# Fitting a minibinder to ribosomal protein bS6

An exposed β-sheet poses a mixed chemical problem: its nonpolar side chains need covering, while the backbone groups along its edge need hydrogen-bond partners once water is displaced. The site on small ribosomal subunit protein bS6 has both features, with charged residues and a short helix nearby.

Target sequence: MPLYEHVFLARQDLSQSQVDALAATATEIVEANQGKVTKTETWGLRSLAYKIQKNRKAHFVLLNIEAPAGVVAELERQTSINEDIIRFLTVRVDELETGPSVMMRKNDRERSRRREREGE

Starting minibinder, 81 residues: GKKLSEEEQRKEIEKALRKYAPKYSEKNIKRVADEAVEQLARQGAMAVVVNEEEADELYGDEDGKGSFLAVIFPVFQFVPQ

The two are predicted to dock like this:
Amino acid sequence: MPLYEHVFLARQDLSQSQVDALAATATEIVEANQGKVTKTETWGLRSLAYKIQKNRKAHFVLLNIEAPAGVVAELERQTSINEDIIRFLTVRVDELETGPSVMMRKNDRERSRRREREGE
Amino acid sequence: GKKLSEEEQRKEIEKALRKYAPKYSEKNIKRVADEAVEQLARQGAMAVVVNEEEADELYGDEDGKGSFLAVIFPVFQFVPQ
């Protein structure tokens, strides 16, 4: 079964709930068509070095996908016409990272240090 | 910043992947770089290098088998052509 990484960038003005809905929609496309999303990561709202469609920031989401190429082609087609998504990339890979990516590990360290300083 | 040709974009992405994901095969690295450049072109976009020093800090302790797109997105931005 082919393996893919898919990252999309969503408009900065979306809520986390709306970003989660975008990830869920992408997952439904994959899983309704004999694919599987094996990992979803929300990398958070991140600054862009250059504006894209008047956005200075974007919400980044990663999906790890096991699916036939036709399923990924349909995902890309629907992603390309989604008004809330300003950029995306899908690449075919030989292996998928099963644990959290470095982007998530960095986020977890930042949250842990903040909570320790605040004494919460 | 300077506009890169598609071949220059591929080479920059390959360079970043060899540096930060060195445990992957050369064939996989080249395919990922080629696919990334092609998809950006279809979106009317191109890759530009933005911050290799922060990438060095991010990946200094990693085992070199991380996500390809977790390398590409911190090192590059995707700007209109």

All structures and changes in binding described here are computed, and none is confirmed by measurement. Each design is made from, and compared with, the best one so far, called the baseline.

## The sheet face and its edge

The first design swaps L to F at position 69 and P to Y at position 80. In terms of predicted binding, it is a step backward. L69, in the binder's fourth helix, lies against target E5, H6, V7, L89 and V91, and the phenyl ring trades H6 for T90. In the binder's second strand, P80 only grazes the target, whereas tyrosine reaches target I52, Q53 and R87 and hydrogen-bonds to Q53. These additions do not rescue the pair, which also loses contacts at binder Y24 and N28.

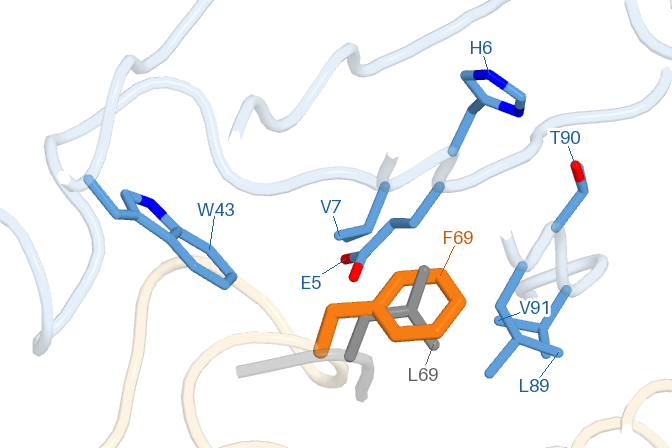
L to F at position 69 near target V7, L89 and V91, with the old side chain gray, the new one orange and target residues blue. Throughout, dashed lines are the polar contacts of just the one model drawn; a bond that most other predictions lack is treated as absent in the text.

With Q to W at position 43, affinity is expected to decrease. The glutamine, in the binder's second helix, hydrogen-bonds to the backbone of target F88. Tryptophan spreads over target R87, F88 and L89 but drops that bond, suggesting that a polar partner matters more here than coverage.

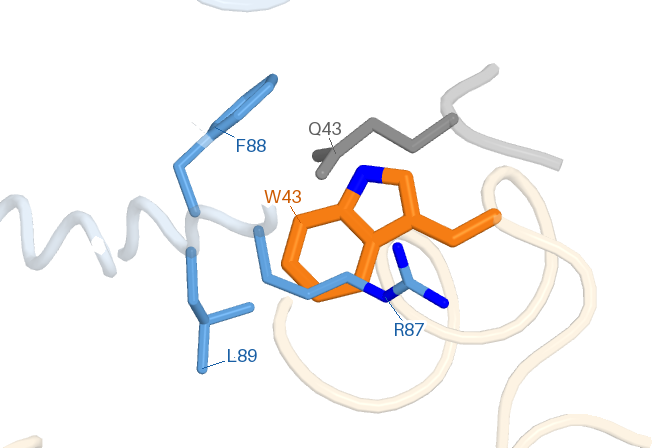
Q to W at position 43, beside target R87, F88 and L89.

Next comes L to F at position 69 alone: a worse binder, by prediction. The ring keeps leucine's contacts and adds target L62, but binder N28 loses its hydrogen bonds to the backbone of target R92 and D94. Extra bulk on the sheet may nudge the neighbouring helix out of place.

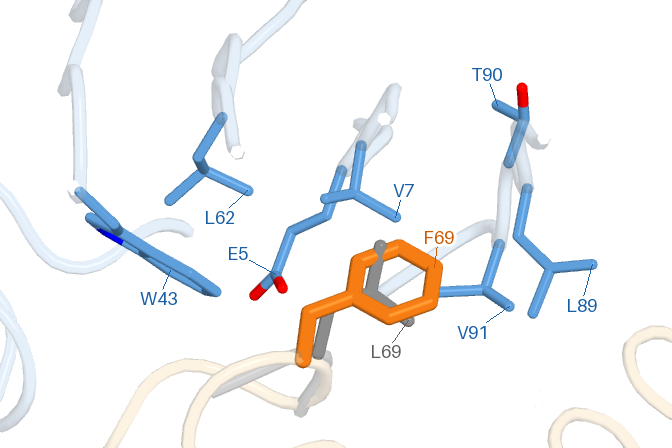
L to F at position 69, among target V7, L62, L89 and V91.

Swapping N to Y at position 28 and K to Y at position 65 sets modelled binding back. Binder Y28 still touches target D94 but lacks asparagine's two bonds to the target backbone. Binder Y65 cannot replace lysine's salt bridge to target E95. Either polar loss could be responsible.

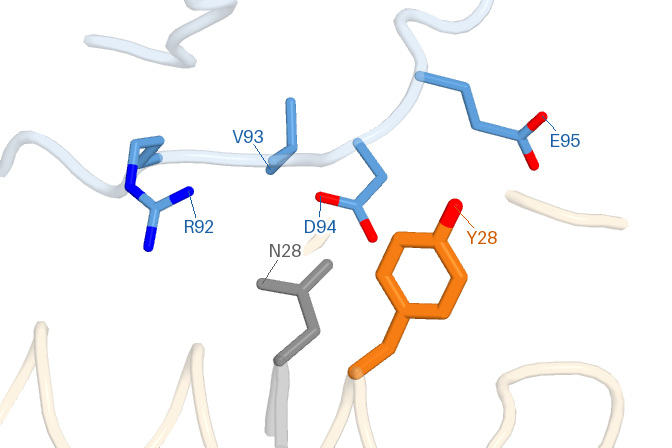
N to Y at position 28, alongside target R92 through E95.

## Between the sheet and the target's helix

With F to I at position 73 and P to A at position 74, predicted affinity rises greatly. Binder F73 contacts target V7, L9, W43, F60 and L89; the smaller isoleucine keeps W43 and F60 and picks up M103. Binder A74 only brushes that methionine, which proline rested against. Elsewhere, binder V50 and Q77 gain contacts with target Y50, while binder N28 loses its hydrogen bonds.

A smaller side chain may let the helix settle better, and replacing proline restores a backbone NH, but neither swap is tested alone. Both enter the baseline.

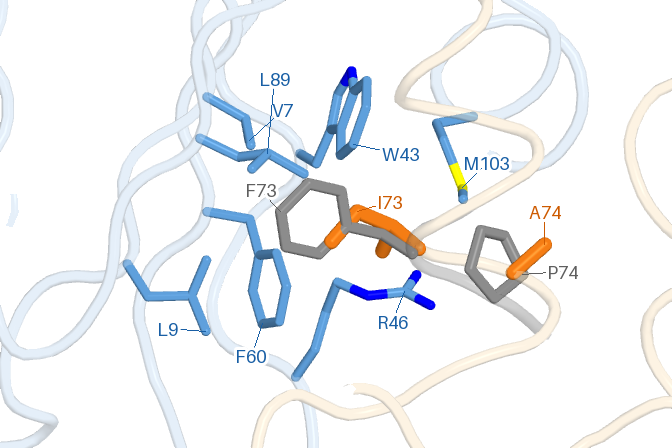
F to I at position 73 and P to A at position 74, near target W43, F60 and M103.

A to W at position 70 gives a much worse predicted binder. Alanine's methyl group sits against target W43 and M103. The indole loses target W43 and touches V102 and M103, while several distant contacts disappear. The space is probably too tight for it.

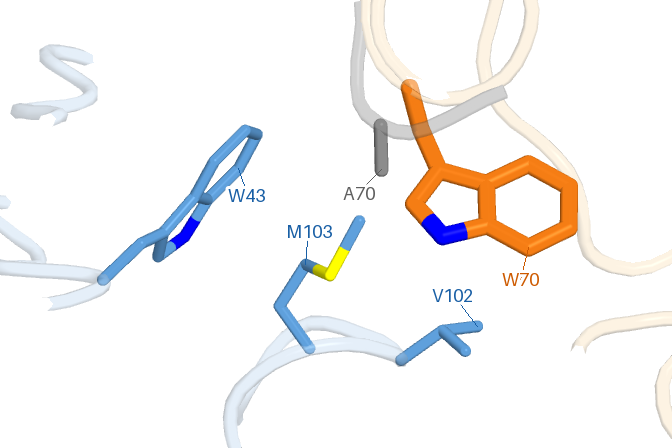
A to W at position 70, with target W43, V102 and M103.

## Across the central strands

In terms of computed binding, Q to I at position 43 with F to E at position 78 is a large step backward. In the baseline, binder Q43 bonds to the backbone of target F88, and binder F78 covers target R87 and L89. The variant cannot be placed reliably, so its contacts are unknown. Losing an amide and bringing a charge near leucine are both plausible costs.

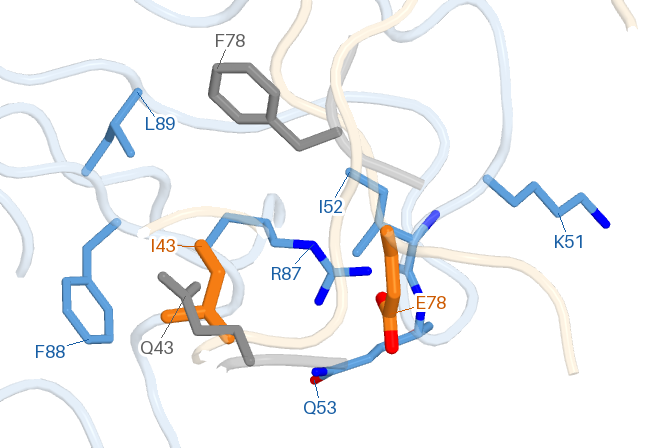
Q to I at position 43 and F to E at position 78, overlaid on the baseline pose near target R87, F88 and L89.

After L to D at position 69, affinity is expected to fall. The backbone hydrogen bond to target E5 survives, but contacts with target H6, L62 and L89 go. Aspartate puts a negative charge near E5 and over a nonpolar patch, which probably adds repulsion to the cost of shedding water.

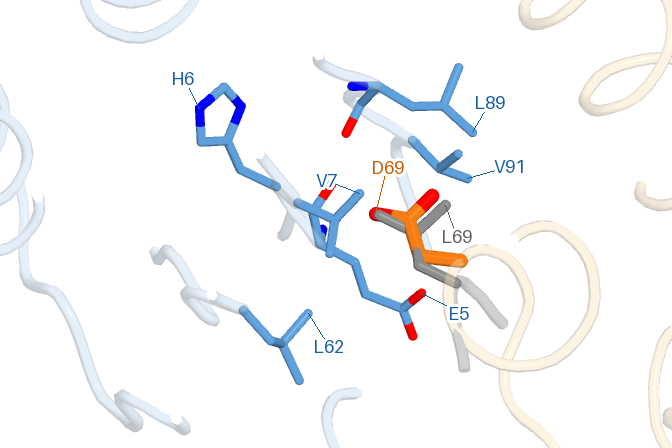
L to D at position 69, among target E5, V7, L62 and L89.

## In and around the binder's fourth helix

Q to R at position 43 plus A to M at position 70 yields a far weaker binder in the prediction. Arginine still touches target F88 but loses the hydrogen bond. Methionine keeps target W43 and M103 and extends to S101, possibly crowding them. The two effects cannot be separated.

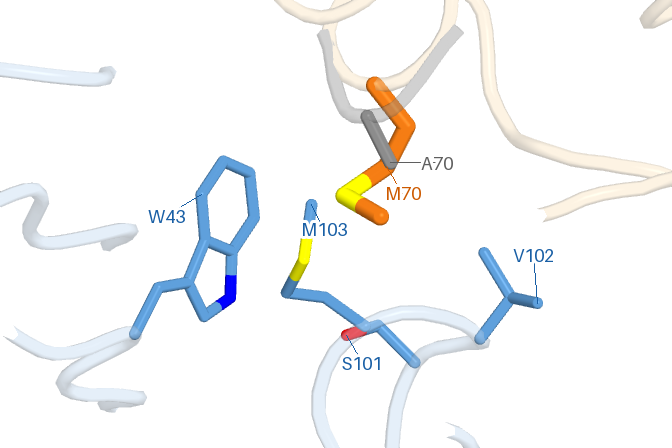
A to M at position 70, beside target W43, S101 and M103.

For predicted binding, G to Y at position 66 is a setback. This loop glycine skims target E5 and E97, and tyrosine likewise only skims E97 and R105. Binder N28 regains its hydrogen bonds, but binder E62, L69 and Q77 each lose a contact. The loop may depend on backbone angles that glycine adopts more easily.

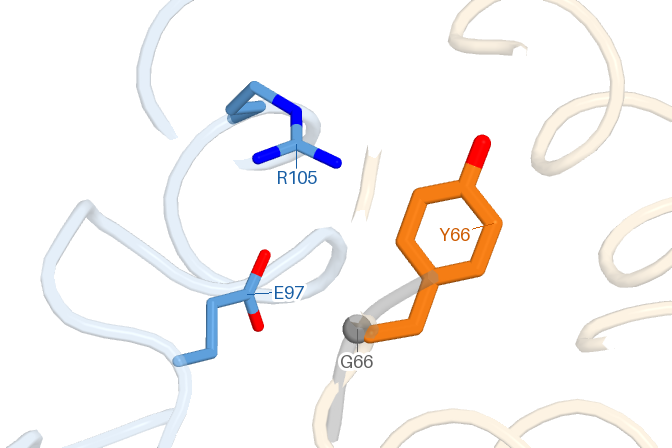
G to Y at position 66, near target E97 and R105.

With V to L at position 50 and A to L at position 70, modelled affinity drops sharply. Binder L50 keeps target A49 but loses Y50, and binder L70 adds target S101 to W43 and M103. Crowding at position 70 would fit all three larger residues tried there, although only tryptophan is tested alone.

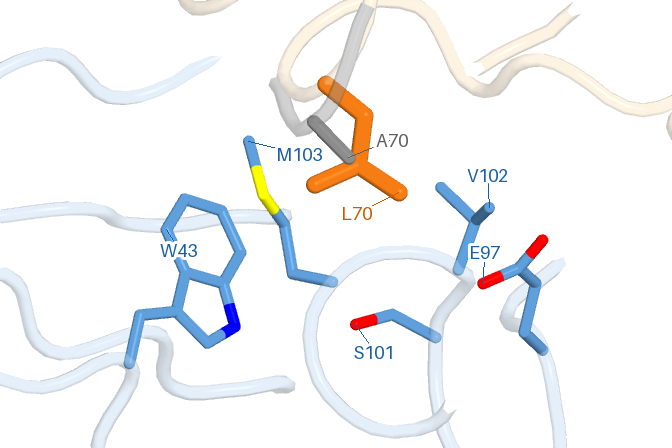
A to L at position 70, against target W43, S101 and M103.

## The edge strand and flanking loops

F to N at position 78 makes for a much poorer predicted binder. Phenylalanine lies on target R87 and L89, with its backbone hydrogen-bonded to R87. Asparagine holds no consistent contact, and the binder shifts on the target. The ring therefore seems to anchor the binder's second strand.

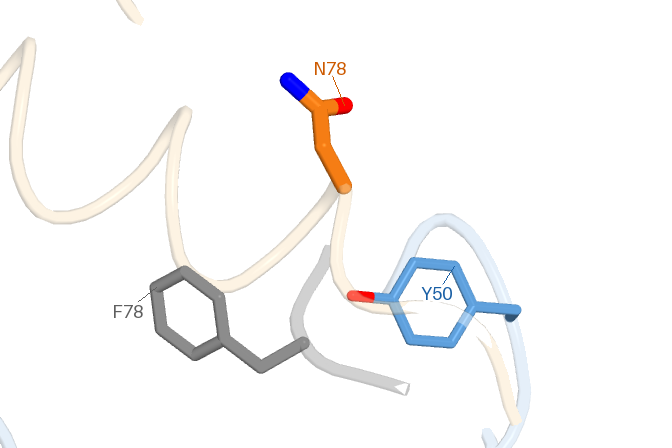
F to N at position 78, with the old binder overlaid on the new pose and target Y50 drawn.

In terms of predicted binding, N to E at position 28 is an improvement. In this baseline, asparagine merely touches target D94, whereas glutamate also hydrogen-bonds to its backbone. The longer reach may outweigh having two negative charges close together, perhaps helped by binder R31, which pairs with D94. The swap joins the baseline.

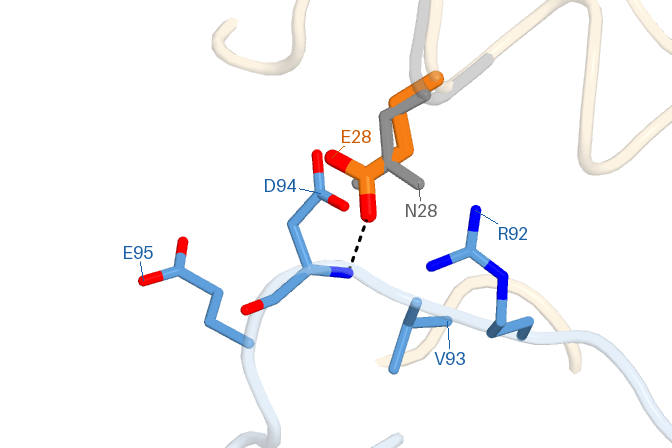
N to E at position 28, alongside target R92 through E95.

With V to P at position 79, affinity is expected to stay about the same. Both residues offer a small nonpolar surface to target Y50, which may explain the tolerance. The baseline keeps valine.

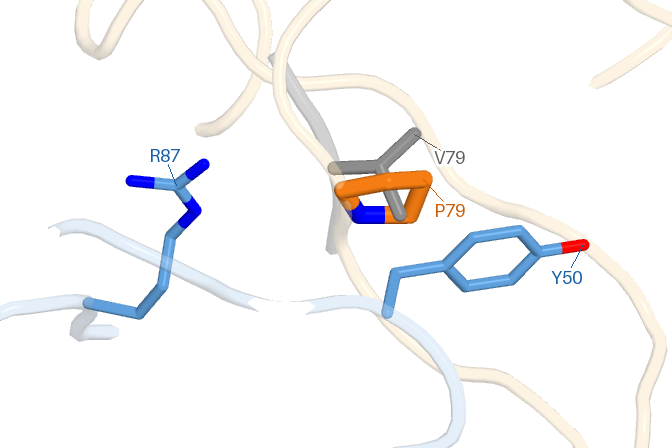
V to P at position 79, near target Y50 and R87.

F to M at position 68 with P to V at position 80 is computed to bind far worse. Methionine preserves the backbone bond to target E5 but loses the ring's contact with target V93. Binder position 80 hardly reaches target R87 either way. The contacts point toward position 68, though removing proline could also matter.

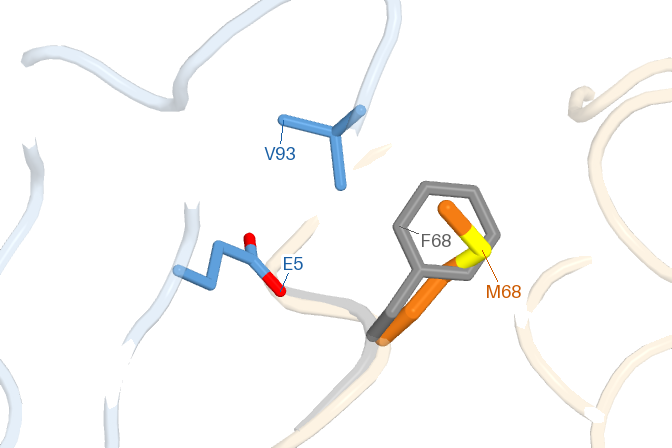
F to M at position 68, with target E5 and V93.

Swapping E to N at position 62 and Q to S at position 77 is a large loss for predicted binding. Neutral asparagine gives up the salt bridge to target R105 and the contact with V102. Serine appears too short to replace glutamine, which lies along target L48, A49 and Y50 and bonds to the backbone of the latter two. Either loss could dominate.

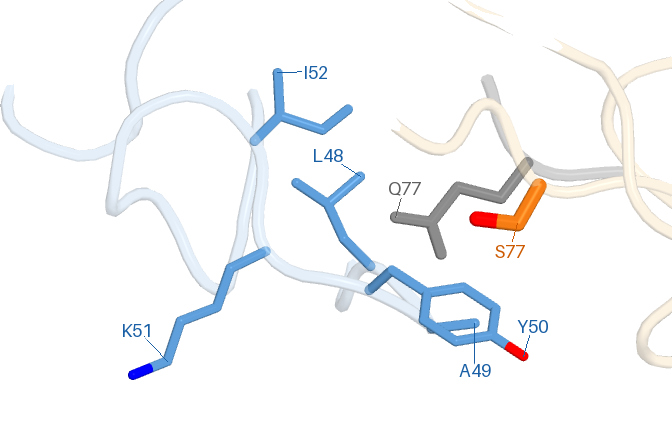
Q to S at position 77, beside target L48, A49 and Y50.

## The whole interface

The best design carries F to I at position 73, P to A at position 74 and N to E at position 28. It is predicted to bind far better than the start, and its interface is modelled with confidence.

Final sequence: GKKLSEEEQRKEIEKALRKYAPKYSEKEIKRVADEAVEQLARQGAMAVVVNEEEADELYGDEDGKGSFLAVIIAVFQFVPQ

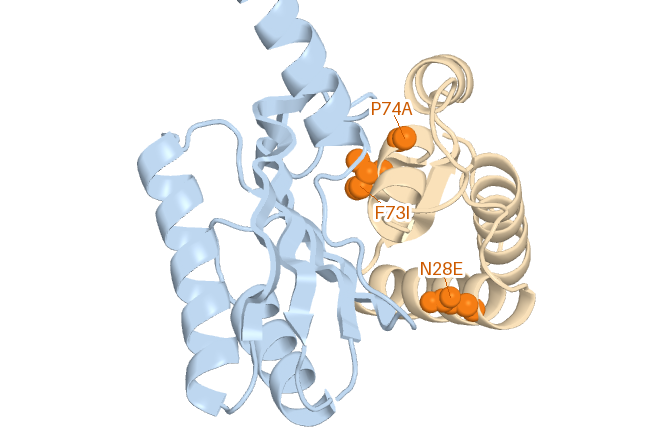
The final complex, with the target pale blue, the binder pale orange and side chains that differ from the start as orange spheres.

The predictions favor closely sized nonpolar side chains at the centre: leucine at binder position 69 on the sheet, alanine at 70 against target W43 and M103, and isoleucine at 73 paired with alanine at 74. They favor a phenyl ring at binder position 78 over target R87 and L89 and, less certainly, another at 68 against target V93.

Around this core, they favor polar side chains long enough to reach the target's backbone, notably binder E28 and Q43. Paired swaps also support keeping binder Q77 and the salt bridges from binder E62 and K65. The changes to avoid are added bulk at binder positions 66, 69 and 70, polar replacements at 69 and 78, and trading a hydrogen bond to the target's backbone for broader contact.